Shaping a minibinder for a HigA family antidote protein

The target is a HigA family addiction module antidote protein from Actinomycetes, or possibly one domain of it: MSQYRLAQATGLPQTRISEIVRGRRSITTDTALRLSRALGVDDRFWINIQTDYDLEVARDQHADDLSRVVLLVAG

The starting design is a minibinder of 84 residues: MEEEEELAEIEAMFSVGEKLLSPEEFKRIRDRHPEIFKLAIQFVKNMRKKGLSKPTERRIFRRLKKNLLEAFAEQLKKEFEKAQ

Predicted starting complex, target first:
Amino acid sequence: MSQYRLAQATGLPQTRISEIVRGRRSITTDTALRLSRALGVDDRFWINIQTDYDLEVARDQHADDLSRVVLLVAG
Amino acid sequence: MEEEEELAEIEAMFSVGEKLLSPEEFKRIRDRHPEIFKLAIQFVKNMRKKGLSKPTERRIFRRLKKNLLEAFAEQLKKEFEKAQ
Repeated sequence: MSQYRLAQATGLPQTRISEIVRGRRSITTDTALRLSRALGVDDRFWINIQTDYDLEVARDQHADDLSRVVLLVAG
Repeated sequence: MEEEEELAEIEAMFSVGEKLLSPEEFKRIRDRHPEIFKLAIQFVKNMRKKGLSKPTERRIFRRLKKNLLEAFAEQLKKEFEKAQ
């Protein structure tokens, strides 16, 4: 599929799609919903992929600071 | 081709990992939704360029595979079953 067809189907600028495909831009919620609808998958599909990526990267990059976060005792 | 090699790598990930789909089931989903797998391949390529640690890379791959399988497992069930 061309990036042009995807831009037309989603209503997104072709430059934004190019940046996402090239890894230069994160997928926002609005973009994720549009991509999911255009590609015929669940609305959560692209949101989950971007969130999982961001989560794992953040865990790796901020491991020391996160290890200092205190667990609140339930009770 | 380079695209086919990367697609085969993603396919191997789905076949070996959680074993939620057979290779045959994965092939059907891939053939019906080629655009989604092309985007997933580009996502994997871009992630590998960032130089993440291997454990982090493996966790991201595992989550990507799970998300793709979950997105399409329901679709496959609807094709073979008329539940509801």

The site on the target is mostly helical. It offers nonpolar and aromatic side chains, including Leu6, Ile20, Val21, Phe45, Trp46, Ile49 and Tyr53, as well as the acidic Asp52, Glu56 and Asp60. All the structures here are computed, so every effect on binding is a prediction rather than a measurement. Each candidate is compared with the baseline, the best design so far. We begin with the starting design, which cannot be placed reliably on the target.

Should we consider Thr56His a downgrade from the baseline? Yes, it is a predicted downgrade. A small hydroxyl-bearing side chain in the binder's fourth helix becomes a larger imidazole ring. Neither version docks convincingly, so contacts cannot tell us why, and threonine stays.

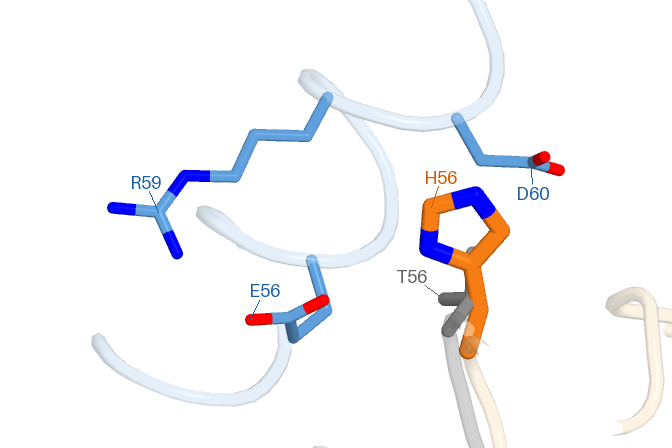
Thr56His is shown with target Glu56, Arg59 and Asp60, with the old side chain gray, the new one orange and target residues blue. Only one of the repeated predictions is pictured each time, with dashes for its possible hydrogen bonds; only those that persist from model to model count as bonds in the text.

Where does Arg59Leu land relative to the baseline? Below it, in predicted binding. The binder's fourth helix trades a long, positive side chain for a hydrophobic one. Again there is no dependable interface to explain the result, and we keep arginine.

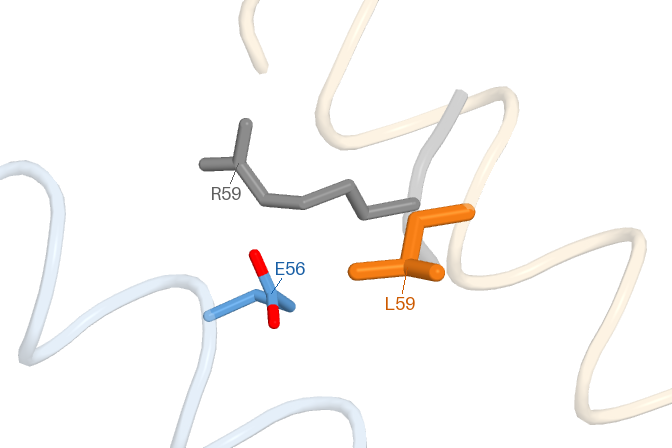
Arg59Leu is shown with target Glu56.

True or false: with Leu52Phe, the binder no longer binds as well as the baseline? True, it is expected to bind less well. An aromatic ring replaces a branched side chain in a binder loop, but placement remains uncertain and so does the cause. The starting design stands.

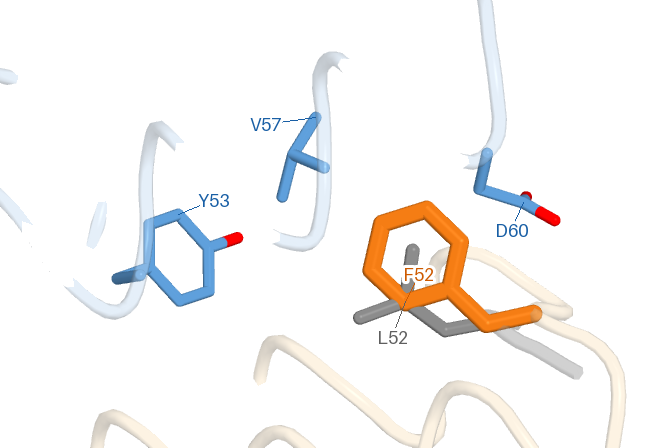
Leu52Phe is shown with target Tyr53, Val57 and Asp60.

If Leu39Tyr were adopted, would it be worth keeping? Yes, predicted binding improves. The binder now takes a defined position, with Tyr39 of its third helix resting against target Val21 and Trp46. A broad aromatic ring plausibly fills this nonpolar patch better than leucine can. This candidate becomes the baseline.

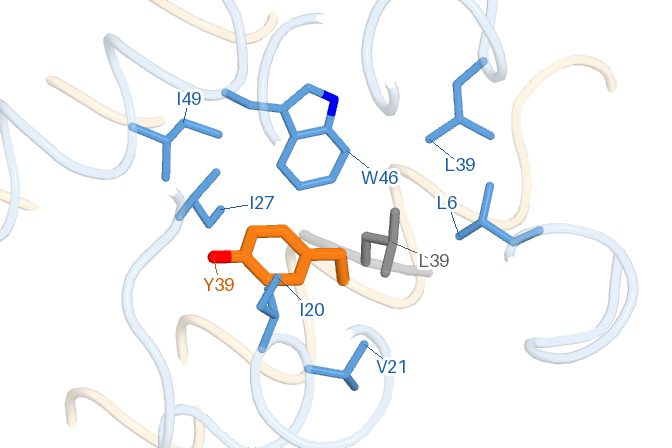
Leu39Tyr is shown with target residues including Ile20, Val21, Ile27, Trp46 and Ile49.

Does Lys50Ala lose or gain affinity relative to the new baseline? It loses a great deal of predicted affinity. Lys50, in the binder's third helix, lies against target Tyr53, and with alanine the complex becomes uncertain. Lysine's long hydrocarbon stem can cover an aromatic ring, which a methyl group probably cannot reach. We keep lysine.

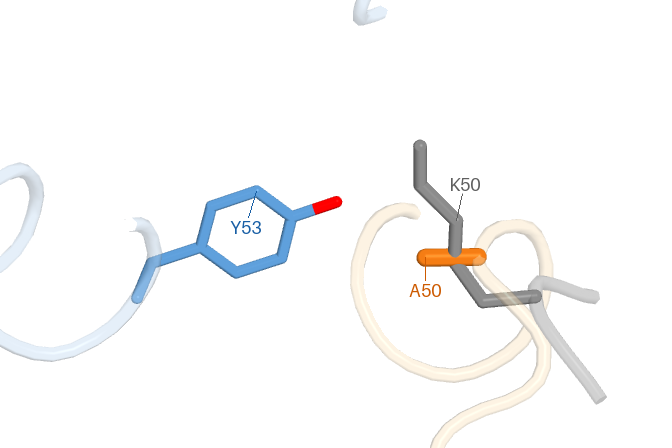
Lys50Ala is shown with target Tyr53.

What happens to binding when the binder carries Tyr39Ser? It is predicted to deteriorate sharply. The ring that meets target Val21 and Trp46 is gone, along with any reliable docking. Serine also has a hydroxyl, which suggests that this group is no substitute for tyrosine's reach and surface. Tyrosine stays.

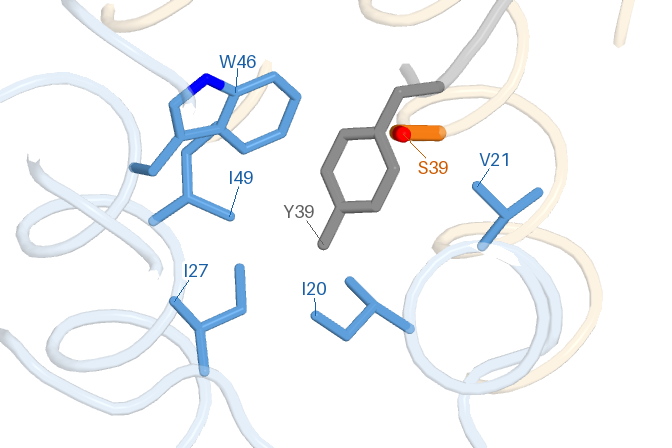
Tyr39Ser is shown with target Ile20, Val21, Ile27, Trp46 and Ile49.

Is Arg59Tyr a step down from the baseline? Yes, a large one in the prediction. Binder Arg59 leans on target Glu56 and forms a salt bridge with it, while the tyrosine candidate has no trustworthy placement. Both tyrosine and the earlier leucine remove the positive charge, so charge pairing likely matters here. We retain arginine.

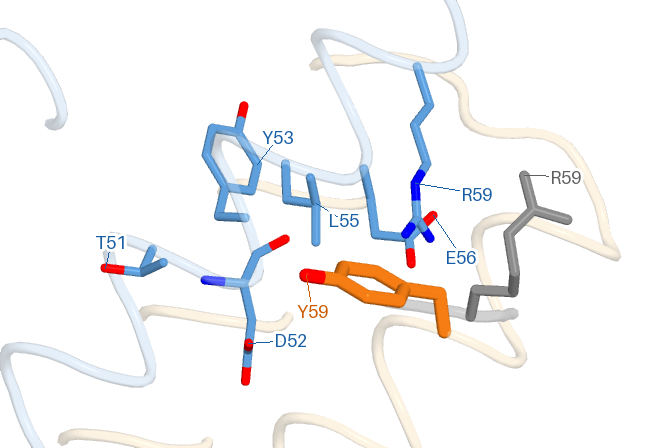
Arg59Tyr is laid onto the baseline's pose, with target residues including Asp52, Tyr53 and Glu56.

Where does His33Leu stand against the baseline? Its computed binding falls below it. From a binder loop, His33 makes a hydrogen bond to the backbone of target Leu39. A leucine side chain cannot do that, which may be why the candidate lacks a clear binding position. The baseline is unchanged.

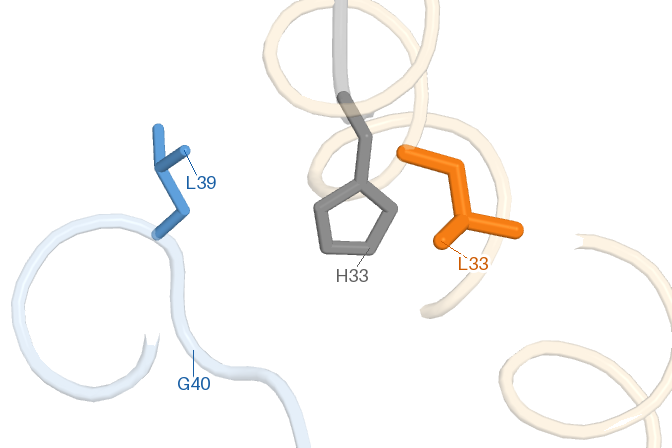
His33Leu is shown with target Leu39 and Gly40.

True or false: Glu35Pro leaves the binder with a weaker hold on the target? True, predicted binding is weaker. Glu35, early in the binder's third helix, touches target Met1 and Leu39, whereas proline gives no dependable interface. Its short, rigid ring may lack the reach or constrain the backbone awkwardly. We set it aside.

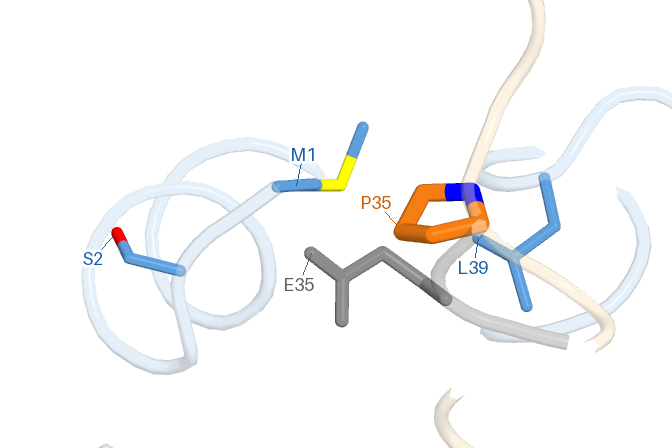
Glu35Pro is shown with target Met1, Ser2 and Leu39.

Would Ala71Tyr be worth keeping for the sake of binding? No, modelled binding declines. Ala71, in the binder's fourth helix, sits against target Phe45, and tyrosine leaves the docking in doubt. Aromatic rings can pair well, but there may be room here only for something small.

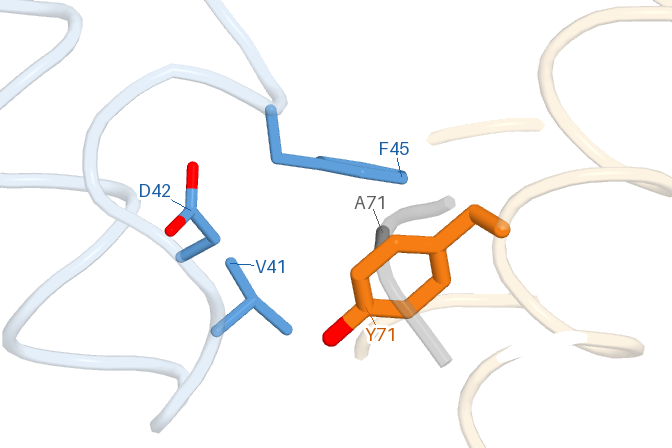
Ala71Tyr is shown with target Val41, Asp42 and Phe45.

Can you tell whether Leu68Met gains or loses affinity? It is predicted to lose affinity. Leu68, in the same binder helix, also meets target Phe45, while methionine yields no settled arrangement. Both are hydrophobic, so leucine's branched shape and lower flexibility may be the difference. Leucine stays.

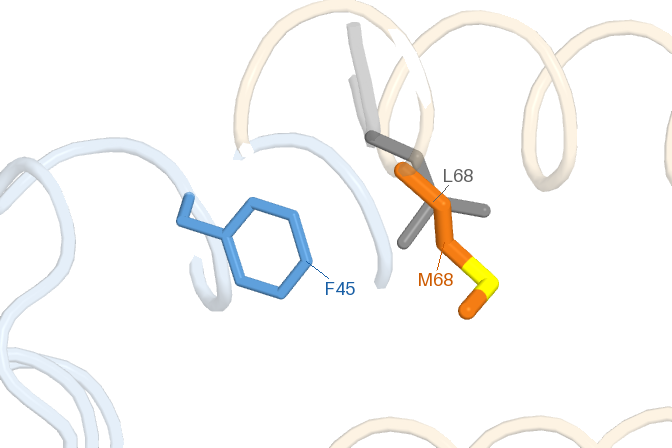
Leu68Met is shown with target Phe45.

What does Tyr39Val do to binding? Binding is expected to deteriorate. Valine is nonpolar, like target Val21 and Trp46, yet the binder loses its defined position against them. With leucine, serine and valine all behind tyrosine, we can infer that this patch prefers a large aromatic side chain, and we keep it.

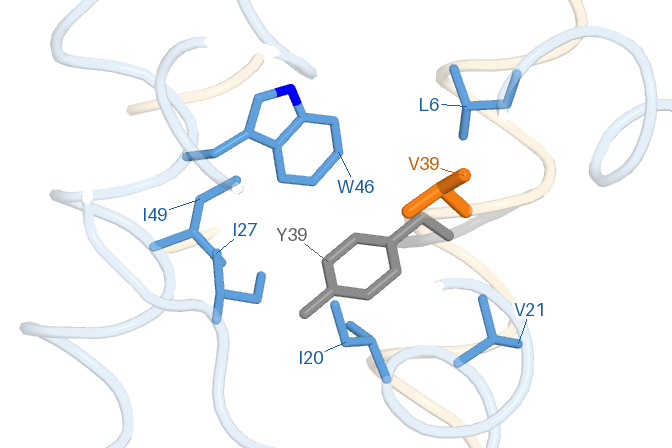
Tyr39Val is shown with target residues including Ile20, Val21, Trp46 and Ile49.

Should Leu52Phe, now made alongside binder Tyr39, count as a downgrade? Yes, the predicted drop is large. This time we can see binder Leu52 nestled against target Val57, while the phenylalanine candidate cannot be placed securely. A loss in both backgrounds suggests that the ring fits this loop poorly. The baseline holds.

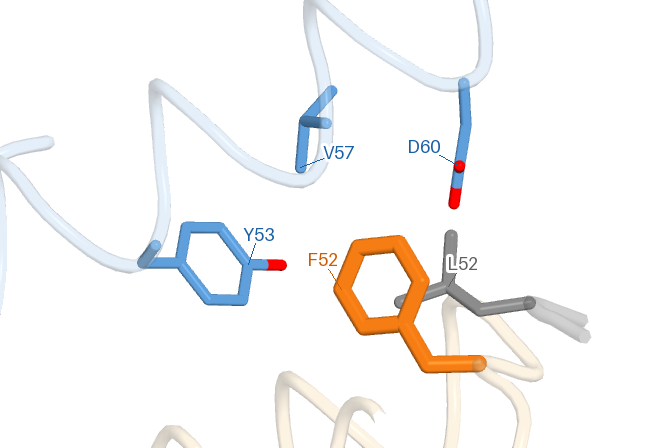
Leu52Phe is shown with target Tyr53, Val57 and Asp60.

Does His33Asn land above, below or level with the baseline? Below it, according to the prediction. Asparagine can form hydrogen bonds, but no reliable complex emerges to preserve the one from binder His33 to the backbone of target Leu39. Since leucine also falls short, histidine's particular length and geometry may matter, and it stays.

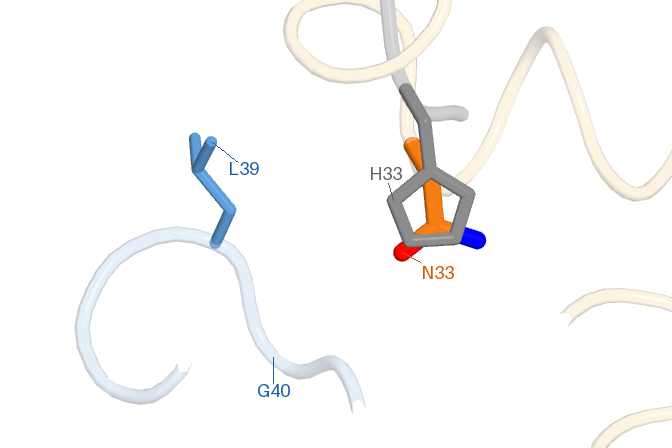
His33Asn is shown with target Leu39 and Gly40.

True or false: Leu64Ile binds less well than the baseline? True, it is predicted to bind far less well. Leu64, in the binder's fourth helix, presses against target Ile49, and its isomer leaves the interface unresolved. Isoleucine branches closer to the backbone, which could disturb either the fit or the helix. We keep leucine.

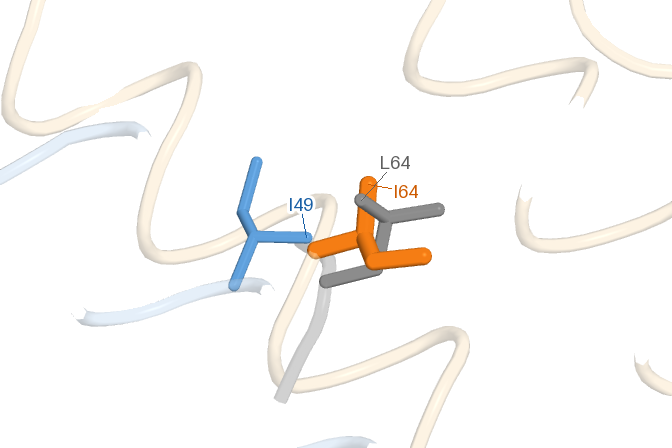
Leu64Ile is shown with target Ile49.

If we adopted Glu35Met, would it earn its place? Yes, computed binding improves. Where glutamate touches target Met1 and Leu39, methionine lies against target Gln3 and Leu6. A long, flexible, uncharged side chain plausibly suits this partly nonpolar spot better than either a carboxylate or proline's compact ring.

Other contacts shift too. Binder Ile36 exchanges target Val41 for Trp46, binder Tyr39 adds target Ile20, and binder Gln42 reaches target Arg22. Meanwhile, binder Asn46 gives up its hydrogen bond to the backbone of target Val21, and binder Lys50 leaves target Tyr53. The baseline is now Glu35Met + Leu39Tyr.

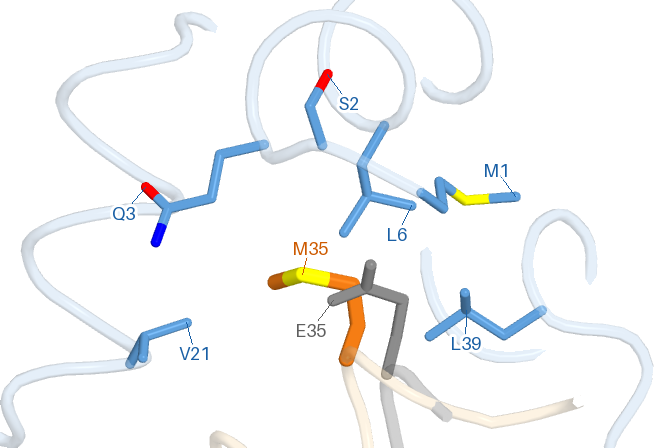
Glu35Met is shown with target residues including Met1, Gln3, Leu6 and Leu39.

Is affinity gained or lost with Lys38Phe? Predicted affinity is lost, by a wide margin. Lys38, in the binder's third helix, rests on target Val21. Phenylalanine might seem a natural partner for valine, but this candidate finds no convincing position. The ring may be too bulky or the charge may matter; the contacts do not decide it. Lysine stays.

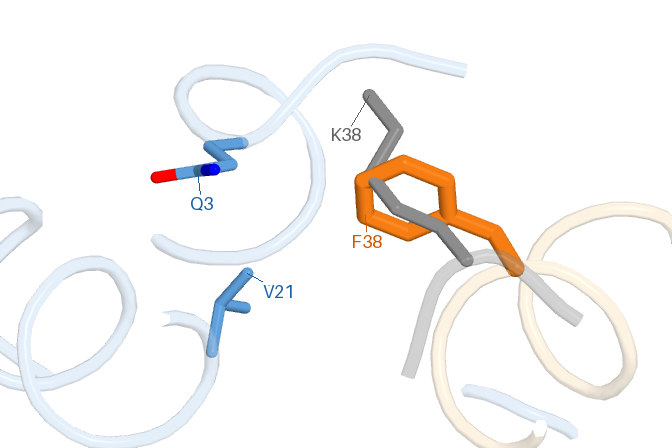
Lys38Phe is shown with target Gln3 and Val21.

What happens to binding when the binder carries Phe43Gln? It is predicted to improve greatly. Phe43, in the binder's third helix, lies against target Ile49 and Tyr53. Glutamine still touches Tyr53 and makes a hydrogen bond to the backbone of Ile49, so its slimmer, polar side chain may fix the helix more precisely.

Nearby, binder Met47 trades its packing against target Tyr53 for a hydrogen bond from its own backbone to that residue. Binder Asn67 shifts from target Ile49 to Asn48, and binder Tyr39 lets go of target Val21. The gain may reflect this whole rearrangement, and we carry the mutation forward.

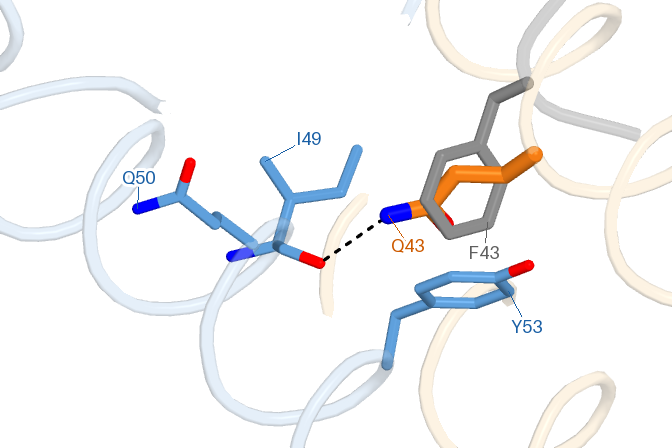
Phe43Gln is shown with target Ile49, Gln50 and Tyr53.

The best design overall is Glu35Met + Leu39Tyr + Phe43Gln, with a confidently modelled interface and far better predicted binding than the start: MEEEEELAEIEAMFSVGEKLLSPEEFKRIRDRHPMIFKYAIQQVKNMRKKGLSKPTERRIFRRLKKNLLEAFAEQLKKEFEKAQ

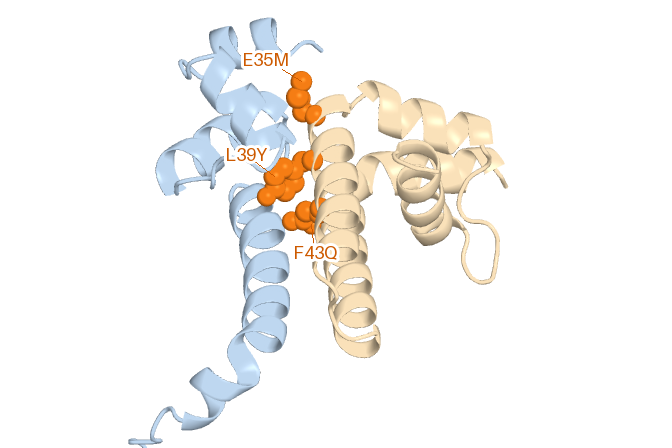
The whole complex is shown with the target pale blue, the binder pale orange and the side chains that differ from the start as orange spheres.

So what does this target want from a binder? The predictions favor an interface carried by the binder's third and fourth helices. On the third, they favor a large aromatic at position 39, where tyrosine ends up among target Ile20, Ile27, Trp46 and Ile49. They also favor a flexible nonpolar side chain at 35, against target Gln3 and Leu6, and an amide at 43 that can bond to the target backbone at Ile49. Lysine is preferred to the replacements tried at 38 and 50, where it meets target Val21 and Val57 respectively in the best design.

On the fourth helix, the predictions favor leucine at 64 against target Ile49, leucine at 68, and a small residue at 71 against target Phe45. The target's acidic stretch is met by positive and polar groups. Binder Arg59 pairs with target Glu56, binder Arg63 with target Asp52 and Glu56, and binder Ser53 and Thr56 form hydrogen bonds with target Asp60. Of these binder positions, only 56 and 59 are tested by mutation, and binder Arg63 also sits near the like charge of target Arg59.

The predictions argue against adding aromatic bulk at binder positions 38, 52, 56 and 71, removing the charge at 59, shrinking 39 or 50, putting proline at 35, or replacing the histidine at 33. Even conservative swaps of the leucines at 64 and 68 cost predicted binding. What they favor is nonpolar surface of a fitting shape, with hydrogen bonds and positive charges placed where the target offers a partner.